# Side-chain changes in a nanobody against a WYL domain-containing protein

The starting design was a nanobody (VHH) modelled against the strands and adjoining residues of a WYL domain-containing protein, which it met with both its CDR loops and its framework. All structures and outcomes below are computed predictions, plausible but never checked by experiment.

Target sequence: MNYLLKQSLQQQIPIEMIYMKKNGECTKRKIIVQRQTDQLIQAYCLSKKTMRTFRKDCILALAPIKLTRSSAHAVS

Starting nanobody: QVQLVESGGGLVQPGGSLRLSCAASGFSVRDYFMIWVRQAPGKGPEWIAYIEGSIIRIRDDSTKGRFTISRDNAKNTLYLQMTSLKPEDTALYYCARLDLGETVRQYRGPGTQVTVSS

Numbering runs sequentially along each chain, without an antibody scheme. In the binder's framework, V37 and W47 lay against target M20, and P45 against target N23 and G24. Binder I35, W47 and Y50 gathered around target L60, while binder R59 formed a salt bridge with target D57. In CDR3, L98, L100 and V104 covered target I18 and C26 to K28, and G101 made a backbone hydrogen bond to target K28.

(1) Changing R to F at position 57 and I to L at position 58 gave a poorer predicted binder than the starting baseline. Neither CDR2 position held a steady target contact before or after. Binder W47 gained contact with target I59, so the contacts did not explain the decline.

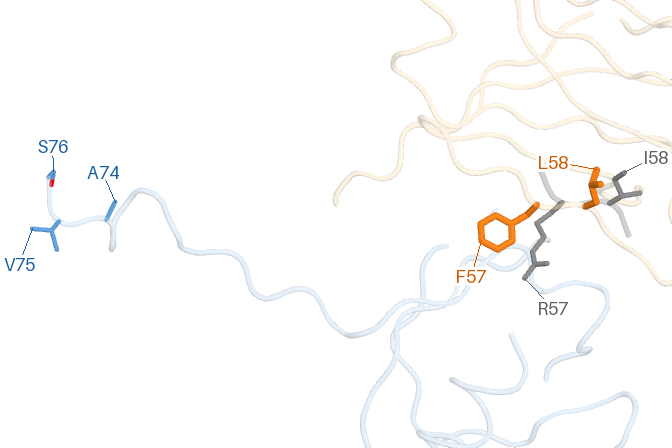
R to F at position 57 and I to L at 58 beside target A74, V75 and S76, with old side chains gray, new ones orange and target residues blue. The close-ups each come from a single predicted structure, whose polar contacts are dashed; the text goes by what most predictions agree on, which may be fewer bonds.

(2) With Y to D at position 50 and L to F at position 100, the mutant came out far behind in the prediction. Y50 had hydrogen-bonded to the target's L60 backbone, and L100 had rested on target I18. No reliable pose emerged, and neither change could be singled out.

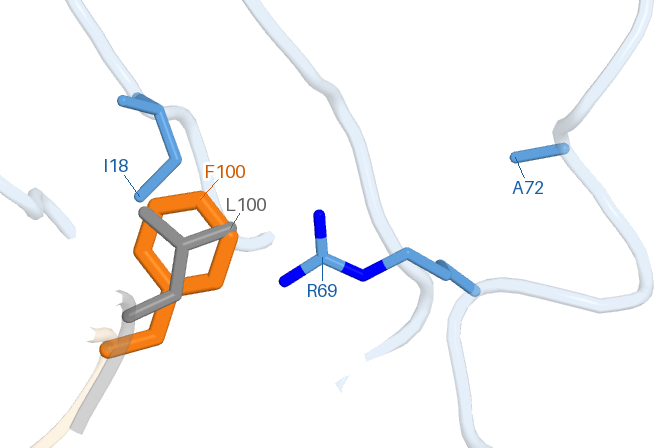
L to F at position 100, with target I18, R69 and A72.

(3) Pairing R to L at position 57 with G to V at position 101 was predicted to be very damaging. The complex could not be placed confidently. Only G101 had engaged the target steadily, and a branched side chain may have disturbed the loop shape behind its hydrogen bond to target K28.

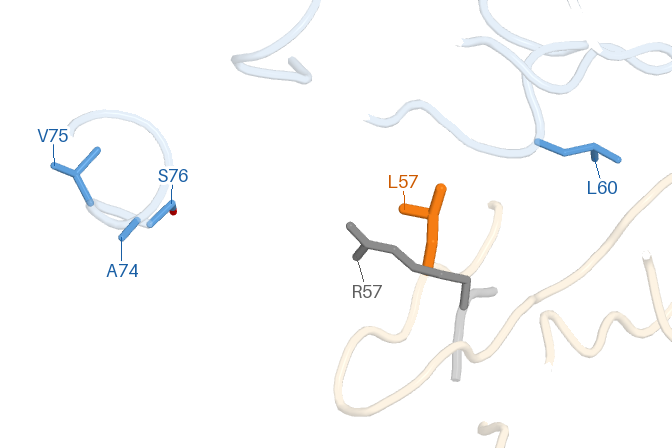
R to L at position 57, with target L60 and A74 to S76.

(4) After L to Y at position 100 and G to W at position 101, the modelled interaction got much weaker. Adjacent aromatic rings may have crowded the stretch of CDR3 that had met target I18 and K28, although the pose was too uncertain to tell.

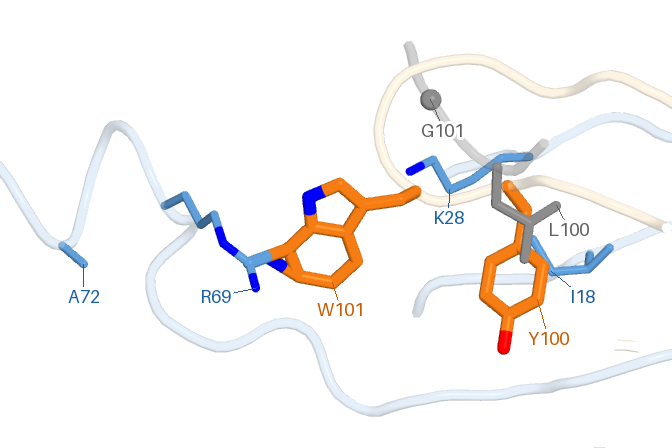
L to Y at position 100 and G to W at 101, near target I18 and K28.

(5) The mutant with L to V at position 100 and Q to H at position 106 underperformed badly in silico. It had no dependable pose. Q106 had only grazed target G24 to C26, and the shorter valine may have covered target I18 less well, but the effects were not separated.

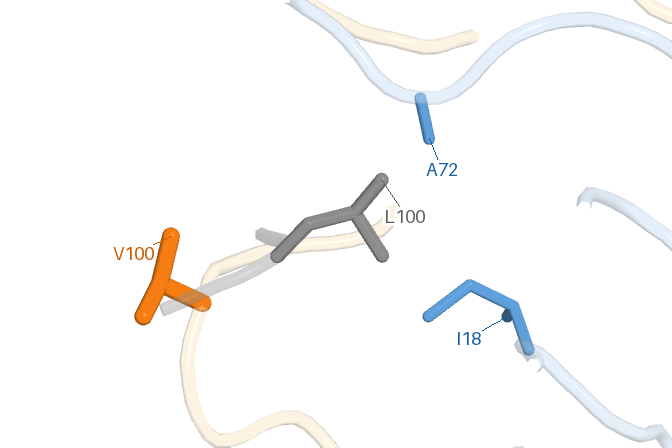
L to V at position 100, overlaid on the baseline pose by target I18 and A72.

(6) Combining Y to I at position 50, R to F at position 57 and G to Q at position 101 gave a far poorer predicted binder. Its placement was unresolved. Isoleucine lacks the hydroxyl that Y50 could offer the target's L60 backbone, and replacing the glycine beside target K28 may have added to the cost.

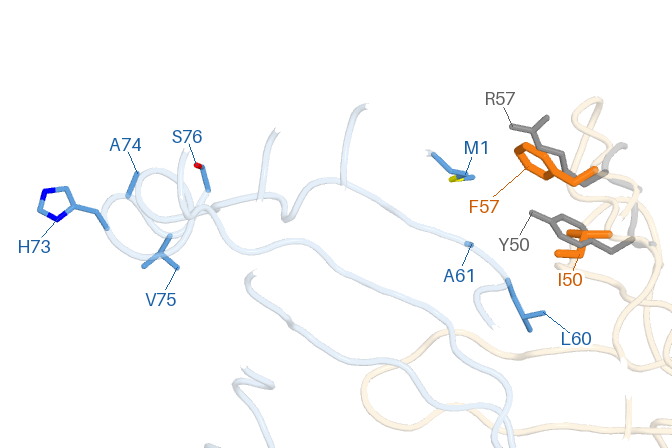
Y to I at position 50 and R to F at 57, with target L60, A61 and H73 to S76.

(7) Changing G to Y at position 101 and Q to N at position 106 weakened the modelled interaction. Bulk was added where the backbone had bonded to target K28, and the side chain skimming target G24 to C26 was shortened. The new contacts could not be read with confidence.

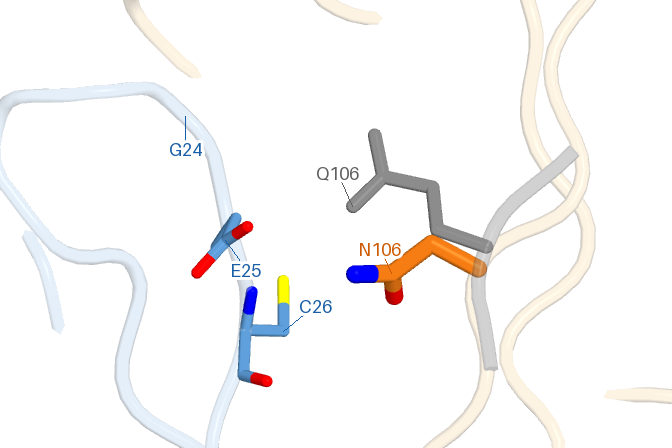
Q to N at position 106, beside target G24, E25 and C26.

(8) With L to W at position 98, E to D at position 102 and Q to G at position 106, the mutant came out behind in the prediction. L98 had sat against target C26, whereas the others made only glancing contact. Tryptophan may have been too large there, but no trustworthy pose was available to check.

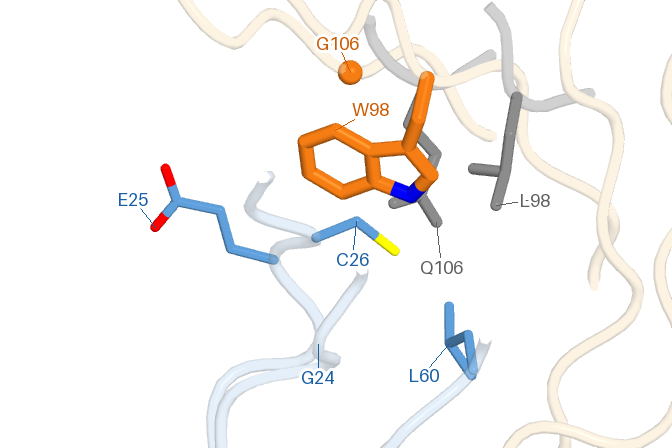
L to W at position 98 and Q to G at 106, with target G24 to C26 and L60.

(9) Together, R to V at position 57, I to V at position 58 and L to R at position 98 were predicted to be severely damaging. The pose was unreliable. Only L98 had held a steady contact, with target C26, and a charge plausibly suited that nonpolar spot poorly. The starting design remained the baseline.

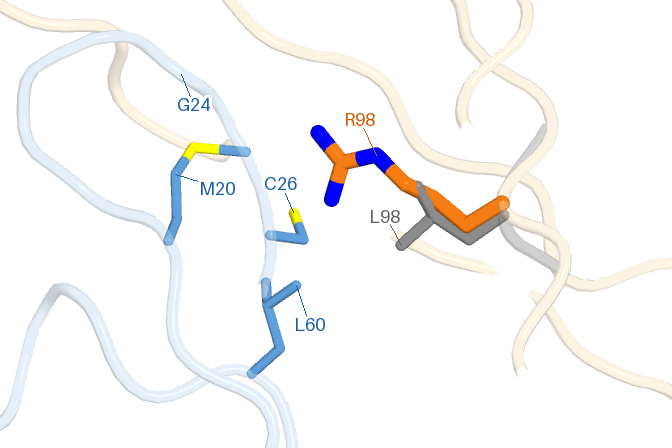
L to R at position 98, overlaid on the baseline pose among target M20, G24, C26 and L60.

(10) The mutant with E to Y at position 52 outperformed the baseline in silico. Neither side chain touched the target consistently, so direct contacts did not account for the benefit of trading an acid for an aromatic ring in CDR2. Y52 was carried forward in the new baseline.

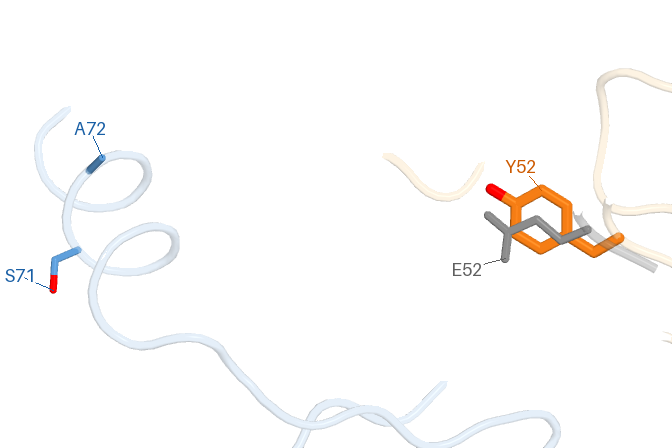
E to Y at position 52, with target S71 and A72.

(11) Changing I to Y at position 35, G to D at position 101 and V to T at position 104 made the modelled interaction much weaker. Position 35 switched from target L60 to C26. D101 and T104 merely brushed target K28, giving up the backbone hydrogen bond and the packing along that strand. New contacts from binder F33, L98 and Q106 apparently did not compensate.

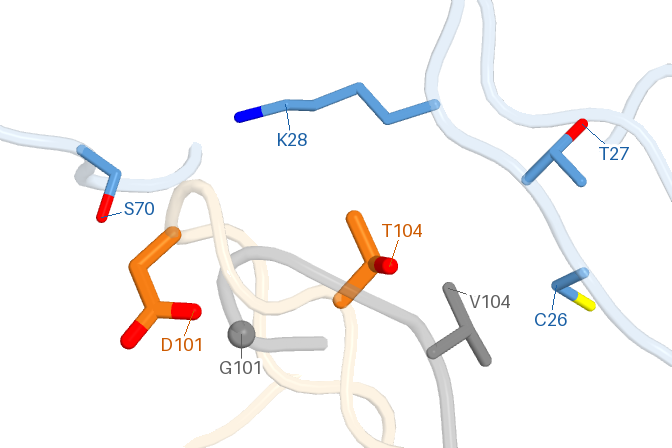
V to T at position 104 and G to D at 101, along target C26 to K28.

(12) A mutant carrying Y to I at position 50, R to A at position 59 and L to Y at position 100 underperformed in silico. I50 and Y100 still lay against target L60 and I18, but their predecessors' hydrogen bonds to target L60 and K28 were gone. A59 lost all steady contact with target D57. These polar losses may have outweighed gains elsewhere, including binder F33 against target A61.

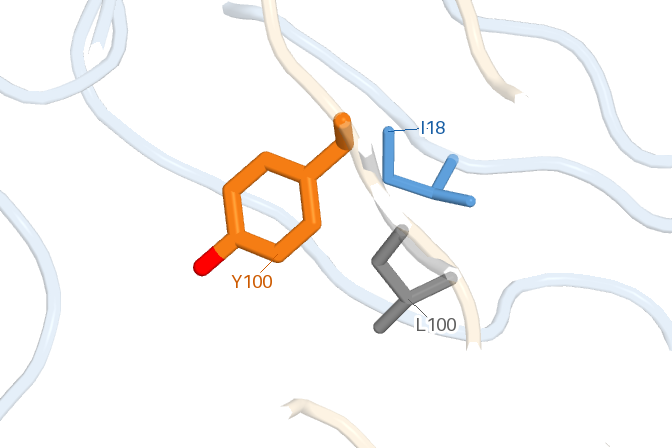
L to Y at position 100, next to target I18.

(13) Changing I to T at position 35 and Y to K at position 50 left the mutant far behind in the prediction. Both original residues had leaned on target L60, and no convincing pose remained. A smaller polar group and a charge probably made poor neighbours for that leucine.

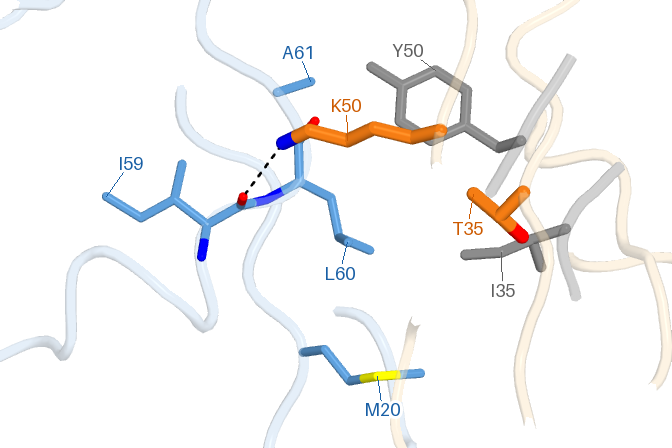
Y to K at position 50 and I to T at 35, with target M20 and I59 to A61.

(14) On its own, L to G at position 100 was predicted to be highly damaging. L100 had covered target I18 and made a backbone hydrogen bond to target K28, and without it the pose became uncertain. Loss of the hydrophobic side chain, a floppier CDR3, or both could explain the result.

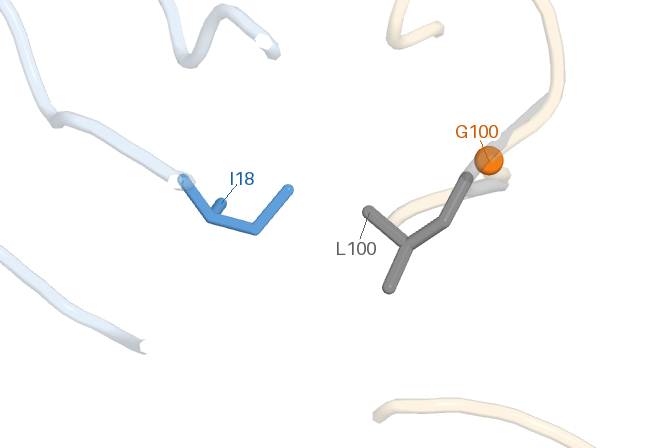
L to G at position 100, overlaid on the baseline pose beside target I18.

(15) Y to F at position 50, with L to A at position 98, produced a poorer predicted binder. F50 stayed against target L60 but, lacking a hydroxyl, lost the hydrogen bond, while A98 scarcely reached target C26. Binder R59 also lost its salt bridge to target D57, and binder G101 its bond to target K28, suggesting a wider shift of the interface.

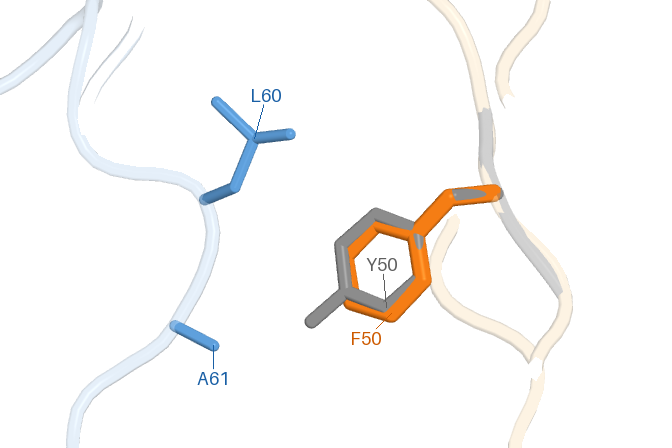
Y to F at position 50 by target L60 and A61, with the old binder overlaid on the new pose.

(16) With F to Y at position 33, the modelled interaction got weaker. Neither ring in CDR1 made lasting target contact, and binder Q106 gained hydrogen bonds to the target backbone at G24 and C26. The cost of the added hydroxyl was therefore unexplained.

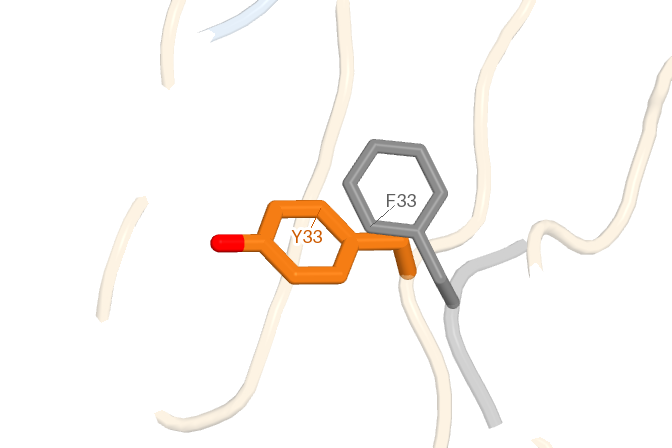
F to Y at position 33, with no target residue near enough to draw.

(17) With L to I at position 100, E to Q at position 102 and Q to M at position 106, the mutant came out ahead in the prediction. I100 kept the packing on target I18, though not the backbone bond to target K28. Q102 still grazed that lysine, M106 lightly touched target M20, G24 and C26, and binder W47 gained contact with target C58. A less polar CDR3 may have suited this surface, but no change was isolated. All three entered the baseline.

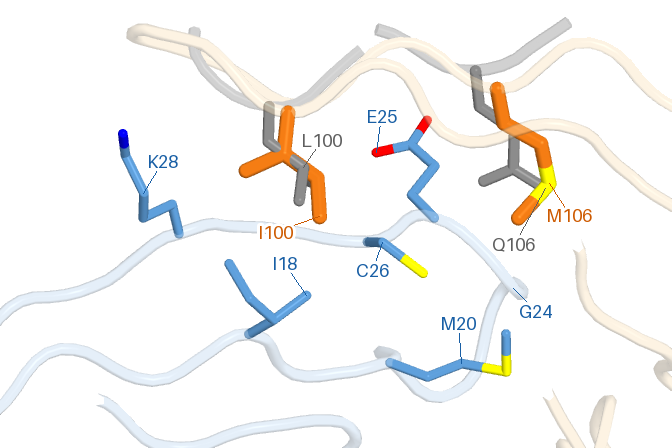
L to I at position 100 and Q to M at 106, with target I18, M20, G24 to C26 and K28.

(18) Changing Y to N at position 50 and R to N at position 59 gave a better predicted binder. The asparagines kept the hydrogen bonds to the target backbone at L60 and D57, respectively, although the salt bridge disappeared and positions 35 and 50 stopped packing against target L60. Binder F33 and R57 now met target A61, and binder D61 met target D57. The compact amides may have allowed a closer approach while still satisfying the backbone. Both were kept.

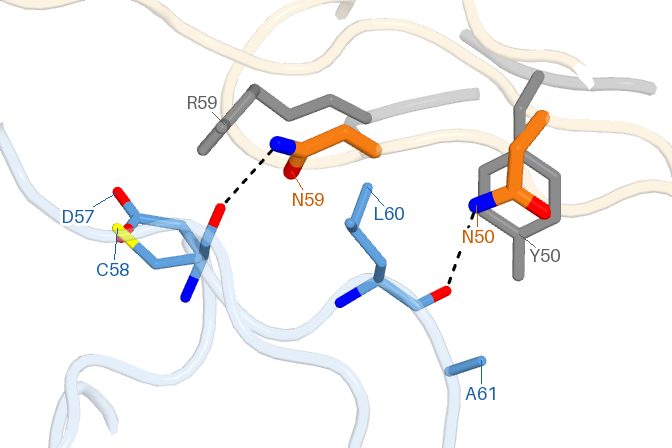
R to N at position 59 and Y to N at 50, with target D57, C58, L60 and A61.

Mutant 18 was the best design overall, carrying N50, Y52, N59, I100, Q102 and M106. It came out far ahead of the start in the prediction, with a confidently modelled interface.

Final nanobody: QVQLVESGGGLVQPGGSLRLSCAASGFSVRDYFMIWVRQAPGKGPEWIANIYGSIIRINDDSTKGRFTISRDNAKNTLYLQMTSLKPEDTALYYCARLDIGQTVRMYRGPGTQVTVSS

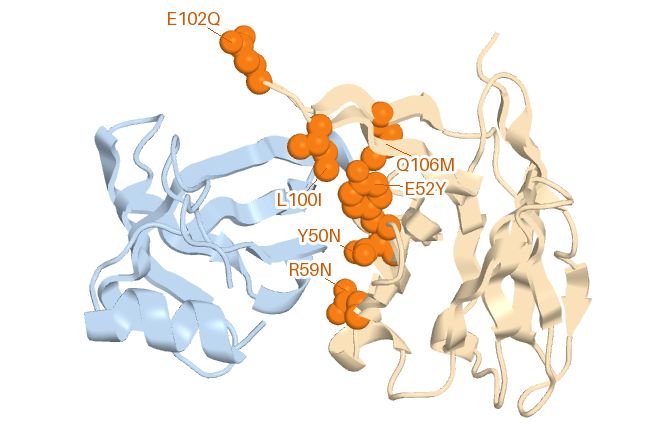
The whole final complex, with the target pale blue, the binder pale orange and side chains that differ from the start as orange spheres.

For this target, the predictions favored nonpolar cover combined with hydrogen bonds to the backbone. Binder W47 spanned target M20 and D57 to L60, supported by V37 and P45, though these framework positions were never varied. In CDR3 the preferred residues were aliphatic: L98 on target C26, isoleucine or leucine at 100 on target I18, and V104 along target C26 to K28. At binder positions 50 and 59, neutral hydrogen-bond donors did best as a pair, without a salt bridge. Y52 and F33 were each preferred for reasons the contacts left open.

The predictions argued against glycine at binder position 100. Less certainly, because the changes came in combinations, they also disfavored replacing G101, I35, L98 or V104, placing valine or an aromatic ring at 100, and putting a charged or purely nonpolar side chain at 50.